Researcher: The surface to be covered takes in a loop near the start of the target chain, one face of a helix, and a neighbouring patch from later in the sequence. It belongs to transcription elongation factor GreA from the Microgenomates group, possibly just one domain of it.

The target sequence is: MKKIIDLKFTKEGFENLRQELQNLTAKRPQVLTRMVAAREQGDLSENAGYHAAKEELARLDYRIRELKMFIKHSEIIKWSQSKTVKPGATVAVETEGQIRKFTIVGNLEADPLKNKISLISPLGAALLGKKVGQMAAVKIPDGQINYKIKTIK

The starting design, a 92-residue minibinder, is: MTAKEILEKIKKSEEADYRYLIEALMIIEEAKKEGKITADYKEFRNTFKELKKLVEEKYKKSDENKERWENLYESFKELEKEFEEVEKEINQ

The predicted pose of the binder on its target:
Amino acid sequence: MKKIIDLKFTKEGFENLRQELQNLTAKRPQVLTRMVAAREQGDLSENAGYHAAKEELARLDYRIRELKMFIKHSEIIKWSQSKTVKPGATVAVETEGQIRKFTIVGNLEADPLKNKISLISPLGAALLGKKVGQMAAVKIPDGQINYKIKTIK
Amino acid sequence: MTAKEILEKIKKSEEADYRYLIEALMIIEEAKKEGKITADYKEFRNTFKELKKLVEEKYKKSDENKERWENLYESFKELEKEFEEVEKEINQ
């Protein structure tokens, strides 16, 4: 059977999905209890507490379903020491005298605040396949930015 | 995220969001379970055709990003087969 979706997550990213699923599943009874209690107060058409709880339950159930699908269809990126940048690598690069580290991850795990860049982003794609000492060029409107690869871990 | 929102992201040449592939699987599974094609299914299906066309265009136009778009385009092709199979099975 051919895999329809190839969702790539690091081991850390996959564990984060599982933790979120566990947390939301544990939270669901509390939301349901609030909705039931609000419903028992009477007039449902004008009950803002009931409608708010109903909407929260719907969002929770949708996210739970979404997480189950991510987990079911995910592929864990197996990173091992390599001379070339591959998915899962943490790459230190130098540009304009500054060192920055990025972890190459799947598109759904990308997070600029944690220096996780998508393997399909301009920078991620430019880094893939490169070796220490090589340059990766990323095009910008005014030219390009060059990154020199310092380490691959 | 709605199919329209995903379409707008792809039009802007932003990163493709695999969440729409998950949405497609959810709606296919729902159609199989209930044995019927809903209005929501039809709306998503039409938007999916537009998304596939846009991804194909980006794949063909990409010189340095071709591998990036290829995996996505292949996923769209496989999902289109699943849509067609479900529709054939239900509408027979």
């Amino acid at each position: 059977m051919k895999k329809i979706i190839d969702l790539k997550f690091t081991k850390e990213g996959f564990e984060n999905l599982r933790q979120e699923l566990q947390n939301l599943t544990a939270k669901r009874p509390q939301v349901l209890t609030r909705m039931v209690a609000a419903r028992e107060q009477g007039d449902l058409s004008e009950n803002a507490g009931y409608h708010a709880a109903k909407e929260e339950l719907a969002r929770l159930d949708y996210r739970i379903r979404e997480l189950k699908m991510f987990i079911k269809h995910s592929e864990i990126i197996k990173w091992s020491q390599s001379k070339t940048v591959k998915p899962g690598a943490t790459v230190a690069v130098e540009t304009e005298g500054q060192i920055r580290k990025f972890t190459i991850v799947g598109n759904l795990e990308a997070d600029p605040l944690k220096n996780k860049i998508s393997l399909i982003s301009p920078l991620g794609a430019a880094l893939l396949g490169k070796k220490v000492g090589q340059m990766a060029a990323v095009k910008i409107p005014d030219g390009q930015i060059n990154y020199k690869i310092k380490t691959i871990k | 995220m709605t199919a329209k929102e995903i379409l707008e992201k792809i039009k802007k040449s932003e990163e493709a969001d695999y969440r729409y592939l998950i949405e497609a699987l959810m709606i296919i599974e729902e159609a199989k379970k209930e044995g019927k094609i809903t209005a929501d299914y039809k709306e998503f299906r039409n938007t999916f055709k537009e998304l596939k066309k846009l991804v194909e265009e980006k794949y063909k136009k990409s010189d340095e990003n071709k591998e990036r778009w290829e995996n996505l385009y292949e996923s769209f092709k496989e999902l289109e087969k699943e849509f067609e199979e479900v529709e054939k099975e239900i509408n027979q």

Modeller: Every structure and binding outcome here is predicted by computation, and none is measured. Each trial is compared with the running best.

Researcher: The first trial is E70K, in the binder's fourth helix. What does Glu70 touch?

Modeller: That is unknown, since the starting design has no reliable placement on the target. The change is a predicted gain and becomes the running best. A pose emerges, but Lys70 makes no lasting contact in it, so any benefit is presumably indirect.

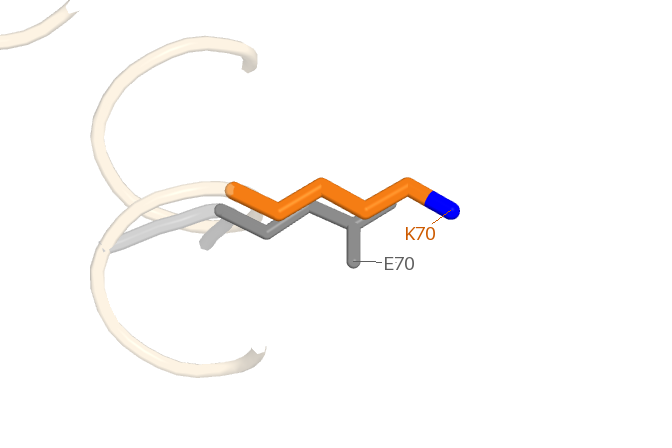
E70K, with no target residue near enough to draw; close-ups show old side chains in gray, new ones in orange and target residues in blue. Each close-up shows one of several predicted models, with close polar atoms joined by dashes; only those that persist from model to model count as bonds in the text.

Researcher: What about E29S, in the second helix?

Modeller: The binder's Glu29 hydrogen-bonds to the target's His73. Serine is strongly disfavored by the calculation and is dropped. The binder no longer docks convincingly, perhaps because serine has neither the reach nor the charge of glutamate.

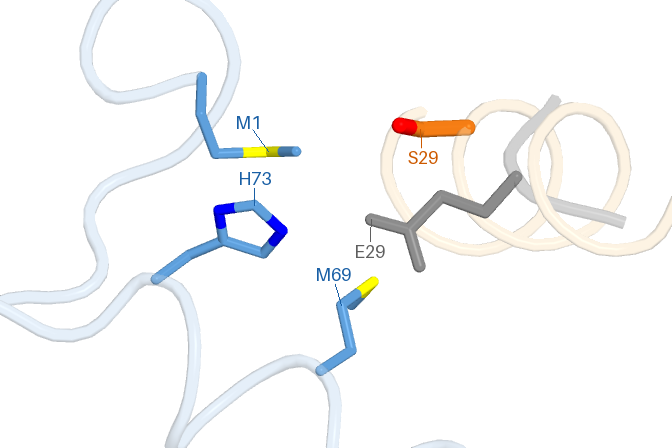
E29S with the target's Met1, Met69 and His73.

Researcher: And Y18N/E67A?

Modeller: The binder's Tyr18 rests on the target's Asn107, while its Glu67 has no regular partner. The pair brings a predicted gain and is kept. Asn18 lies against the target's Ile5 and Leu108, and Ala67 stays out of contact. The binder's Glu29 gains a salt bridge to the target's Lys72, though its Arg19 loses one to the target's Glu66 and some packing goes too. Removing the ring may let the helix settle differently, but neither change is tested alone.

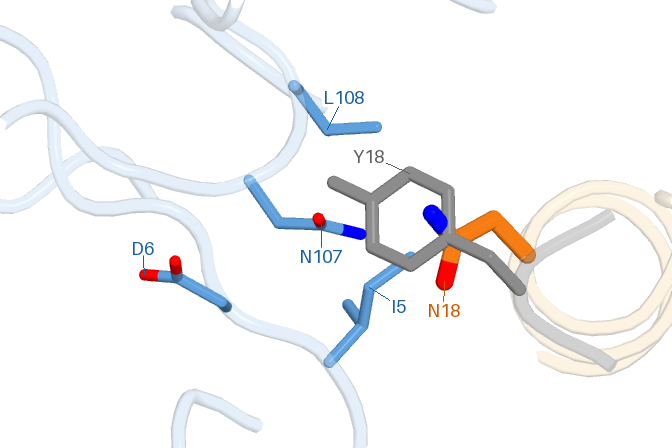
Y18N with the target's Ile5, Asp6, Asn107 and Leu108.

Researcher: How does N18D/I22F fare?

Modeller: Asn18 has the contacts just described, and the binder's Ile22 sits against the target's Ile5, Glu66 and Phe70. This is a predicted loss, so both remain. Phe22 reaches the target's Ile5, Leu7, Phe70 and Leu108, but Asp18 only grazes the target's Asn107, and the binder's Glu29 loses its hydrogen bond to His73. A charge beside hydrophobic residues could be costly, or the ring could displace the helix.

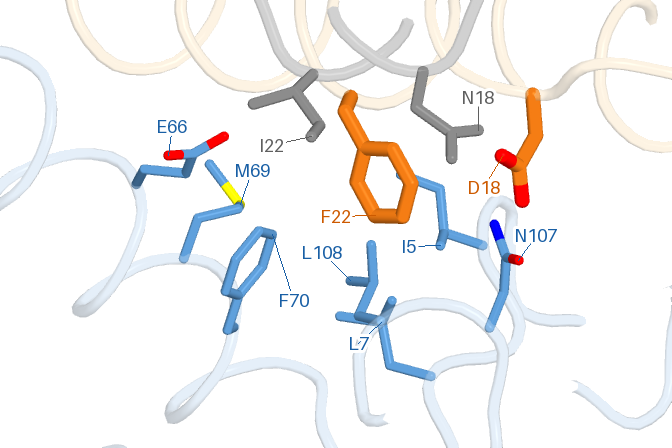
N18D/I22F with the target's Ile5, Leu7, Glu66, Met69, Phe70, Asn107 and Leu108.

Researcher: What happens with L25F?

Modeller: The binder's Leu25 nestles among the target's Met1, Ile4 and Met69. Phenylalanine causes a large predicted loss and is discarded. No dependable pose remains, which suggests that a rigid aromatic ring fits this space poorly, even though it is also hydrophobic.

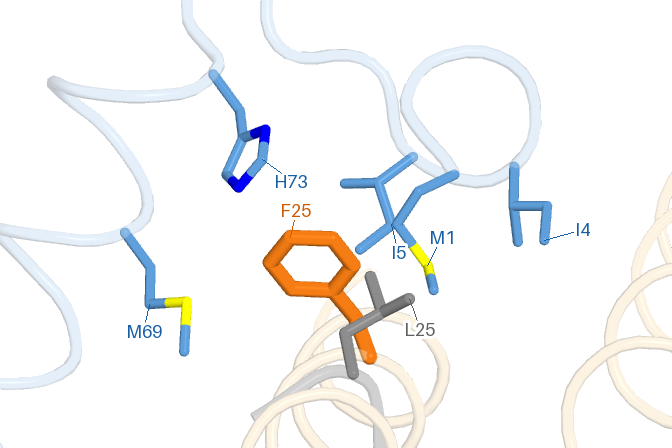
L25F with the target's Met1, Ile4, Ile5, Met69 and His73.

Researcher: Next is I22L/M26L.

Modeller: Ile22 still meets the target's Ile5, Glu66 and Phe70, and the binder's Met26 lies across the target's Tyr62, Arg65, Glu66 and Met69. The calculation strongly disfavors the pair, and it is set aside. The binder's placement becomes uncertain. Leucine branches at a different point from isoleucine and is shorter and less flexible than methionine, so either change might spoil the fit.

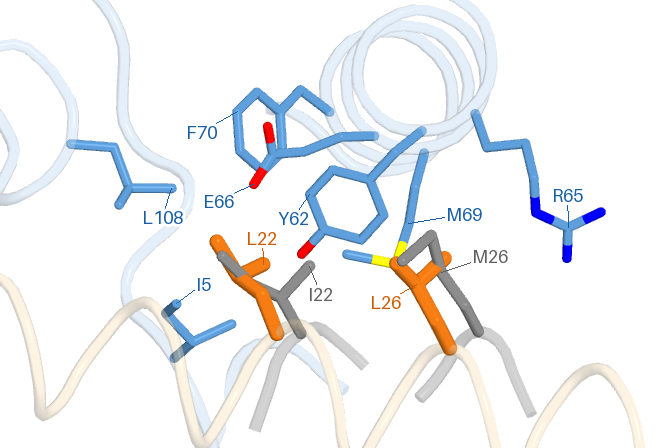
I22L/M26L with the target's Ile5, Tyr62, Arg65, Glu66, Met69, Phe70 and Leu108.

Researcher: What does E15K/N71Q do?

Modeller: Neither Glu15 in the binder's second helix nor Asn71 in its fourth touches the target consistently. The changes are favored by the calculation and carried forward. Gln71 reaches the target's Ile120, while Lys15 has no partner yet. The binder's Leu25 and Glu82 also pick up packing on the target's Ile5 and Ile4, respectively. Glutamine's extra length may help, though the charge reversal could contribute too.

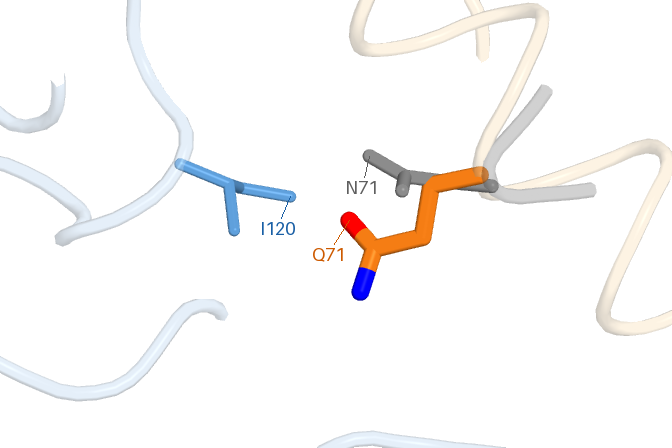
N71Q with the target's Ile120.

Researcher: And E29D/L79I?

Modeller: The binder's Glu29 pairs with the target's Lys72 and hydrogen-bonds to its His73. Leu79, in the binder's fourth helix, leans on the target's Ile4. The result is a large predicted loss, and neither change stays. There is no trustworthy pose to inspect. Aspartate keeps the charge but shortens the reach, so a need for length would fit the serine result as well, although Ile79 may share the blame.

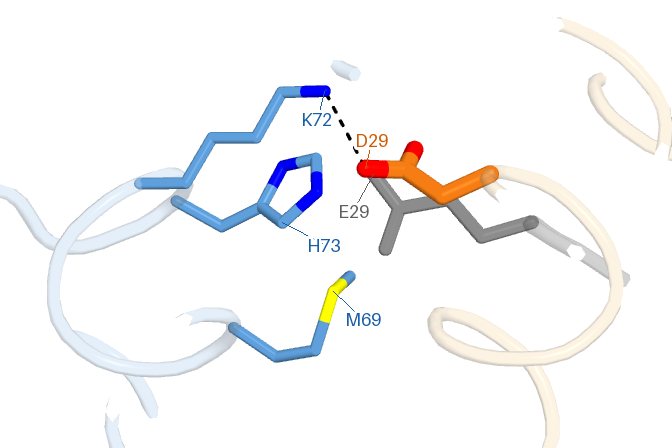
E29D with the target's Met69, Lys72 and His73.

Researcher: What about N18L?

Modeller: In the running best, the binder's Asn18 lies against the target's Ile5. Leucine is heavily disfavored by the calculation, so asparagine stays. The binder loses its defined placement, and the contacts don't explain why. Given the tyrosine and aspartate versions, a compact, neutral polar side chain may suit this position best.

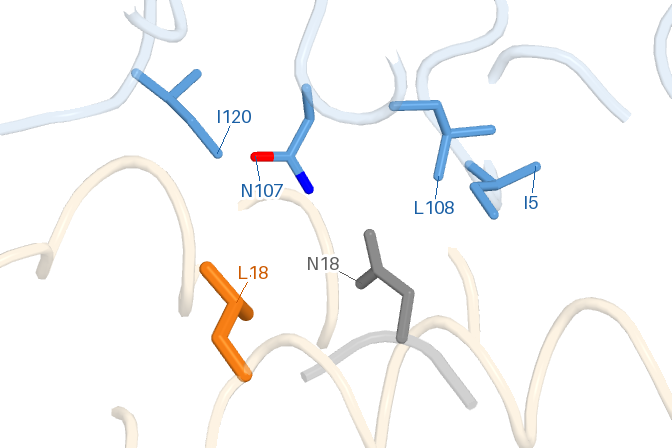
N18L with the target's Ile5, Asn107, Leu108 and Ile120.

Researcher: How does R19V/R68L turn out?

Modeller: The binder's Arg19 both hydrogen-bonds to and rests on the target's Tyr62, and its Arg68 lies along the target's Ile120 and Ser121. Replacing them gives a predicted loss, and both arginines remain. Val19 has no steady partner, Leu68 keeps only Ile120, and the binder's Ser75 leaves the target's Ile4. The shorter side chains probably cannot span the same gaps.

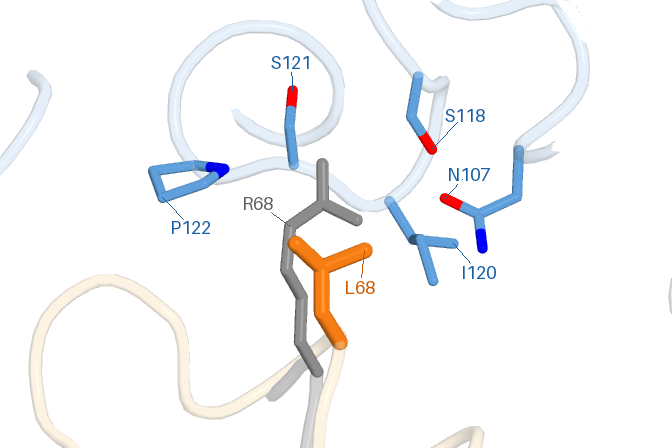
R68L with the target's Asn107, Ser118, Ile120, Ser121 and Pro122.

Researcher: Then comes I22W/L79E.

Modeller: The binder's Ile22 contacts the target's Ile5, Glu66 and Phe70, and its Leu79 covers the target's Ile4. A large predicted loss follows, and the pair is rejected. No convincing complex forms. Tryptophan may be too bulky, and glutamate puts a charge against a hydrophobic partner, but their effects cannot be separated.

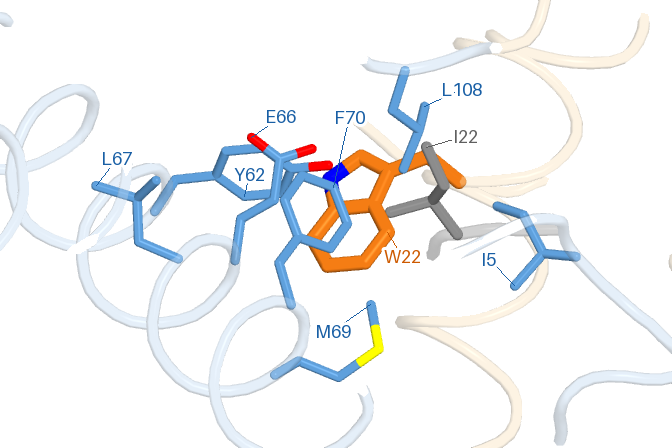
I22W with the target's Ile5, Tyr62, Glu66, Leu67, Met69, Phe70 and Leu108.

Researcher: What does E23K do?

Modeller: Glu23, in the binder's second helix, packs against the target's Tyr62 and hydrogen-bonds to it. Lysine delivers a large predicted gain and joins the running best. It only brushes Tyr62, but the binder's Glu14, Lys15 and Asn18 gain packing on the target's Ser121, Leu108 and Leu7, respectively. Meanwhile the binder's Ile22 and Met26 leave the target's Glu66, and its Gln71 leaves Ile120. The charge reversal may let the helix reseat, since lysine's own contact explains little.

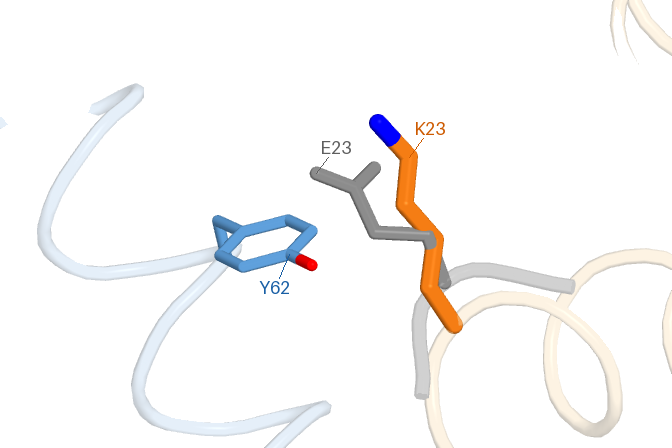
E23K with the target's Tyr62.

Researcher: And K15N/R19W?

Modeller: The binder's Lys15 now lies on the target's Leu108 and hydrogen-bonds to the backbone of its Ala110. The binder's Arg19 sits close to a like charge, the target's Arg63. The pair is strongly disfavored by the calculation and is dropped. Asn15 just skims the target's Asn107 and Leu108, Trp19 hardly meets its Tyr62, and the binder's Glu14 leaves Ser121. Losing lysine's reach, or adding tryptophan's bulk, may outweigh any relief from repulsion.

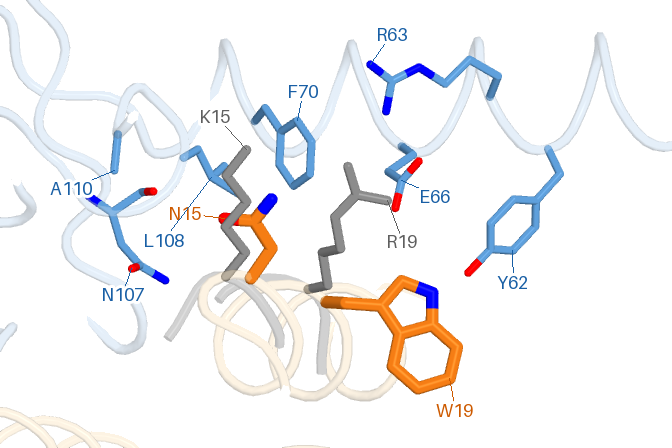
K15N/R19W with the target's Tyr62, Arg63, Glu66, Phe70, Asn107, Leu108 and Ala110.

Researcher: What about E14P?

Modeller: Glu14, early in the binder's second helix, rests against the target's Ser121. Proline is a predicted loss and is not kept. That packing gives way to a backbone hydrogen bond with the target's Asn107. Proline's short reach and constrained backbone may cost more than the bond returns.

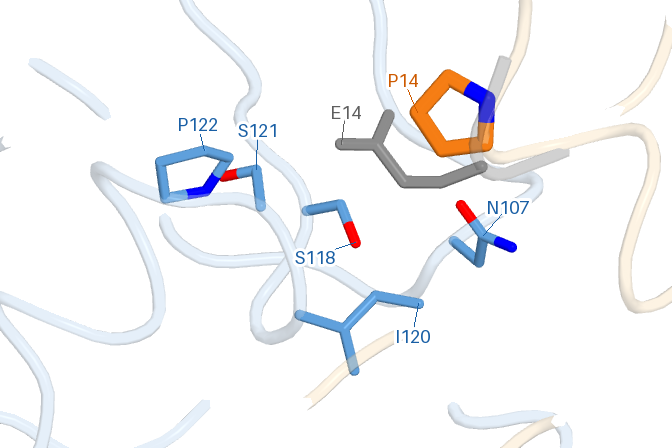
E14P with the target's Asn107, Ser118, Ile120, Ser121 and Pro122.

Researcher: How does L21M fare?

Modeller: The binder's Leu21 sits on the target's Ile5. The calculation disfavors methionine, so leucine remains. Met21 touches the target's Ile4 as well as Ile5, but the binder's Asn65 and Arg68 lose their hold on the target's Pro122 and Ile120. The longer side chain may tilt the binder away from that patch.

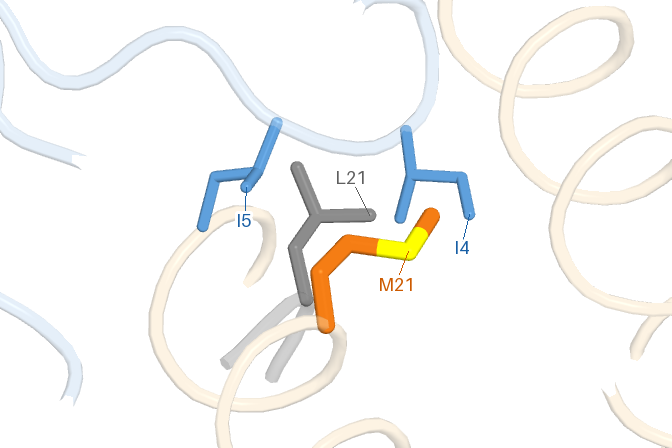
L21M with the target's Ile4 and Ile5.

Researcher: And E30D/T38S?

Modeller: Glu30, in the binder's second helix, makes only glancing contact with the target's Arg65, and Thr38, in a binder loop, has no steady contact. Together the changes yield a predicted gain and are kept. Asp30 and the binder's Glu29 both form salt bridges with Arg65, and the binder's Met26 regains the target's Glu66. Ser38 stays clear of the target. The shorter acid plausibly positions its charge better, though it is not tested alone.

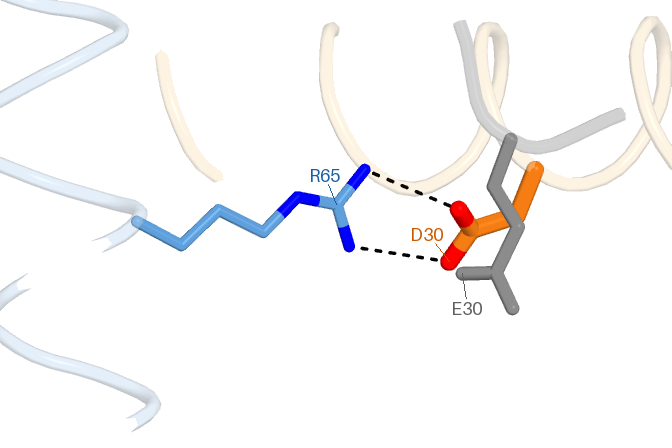
E30D with the target's Arg65.

Researcher: Which design is best overall?

Modeller: The one carrying E15K/Y18N/E23K/E30D/T38S/E67A/E70K/N71Q. It represents a large predicted gain over the start and has a confidently modelled interface.

Its sequence is: MTAKEILEKIKKSEKADNRYLIKALMIIEDAKKEGKISADYKEFRNTFKELKKLVEEKYKKSDENKARWKQLYESFKELEKEFEEVEKEINQ

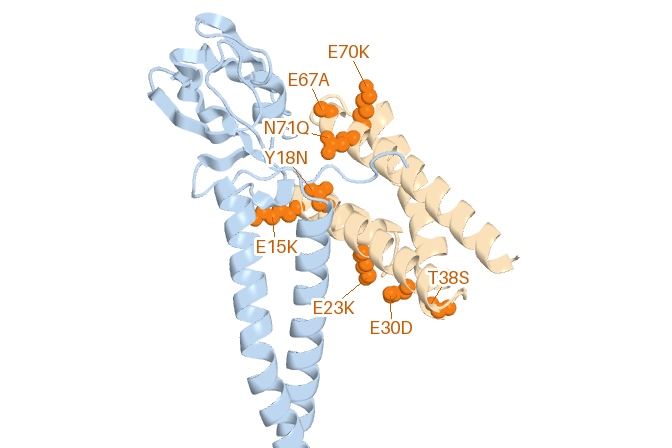
The whole final complex, with the target in pale blue, the binder in pale orange and the side chains that differ from the start as orange spheres.

Researcher: So what does this target want from a binder?

Modeller: The predictions favor a closely fitted, nonaromatic hydrophobic strip along the binder's second helix. Leu21, Ile22, Leu25 and Met26 together cover the target's Ile4, Ile5, Leu7, Tyr62, Met69 and Phe70. The binder's fourth helix adds Leu79 against the target's Ile4 and a long Arg68 against its Ile120.

At one end of the strip, they favor acids: the binder's long Glu29 for the target's Arg65 and Lys72, and its shorter Asp30 for Arg65. Toward the other end, they favor the binder's compact, neutral Asn18, its Lys15 reaching the target's Leu108 and Ala110, and its Glu14 beside the target's Ser121. Lysine is also preferred to glutamate at binder positions 23 and 70, despite little or no direct contact.

They argue against an aromatic ring at binder position 25, methionine at 21, leucine at 18, proline at 14 and serine at 29. Replacing the binder's Arg19, Ile22, Met26 or Leu79 also looks risky, though that evidence comes only from paired changes.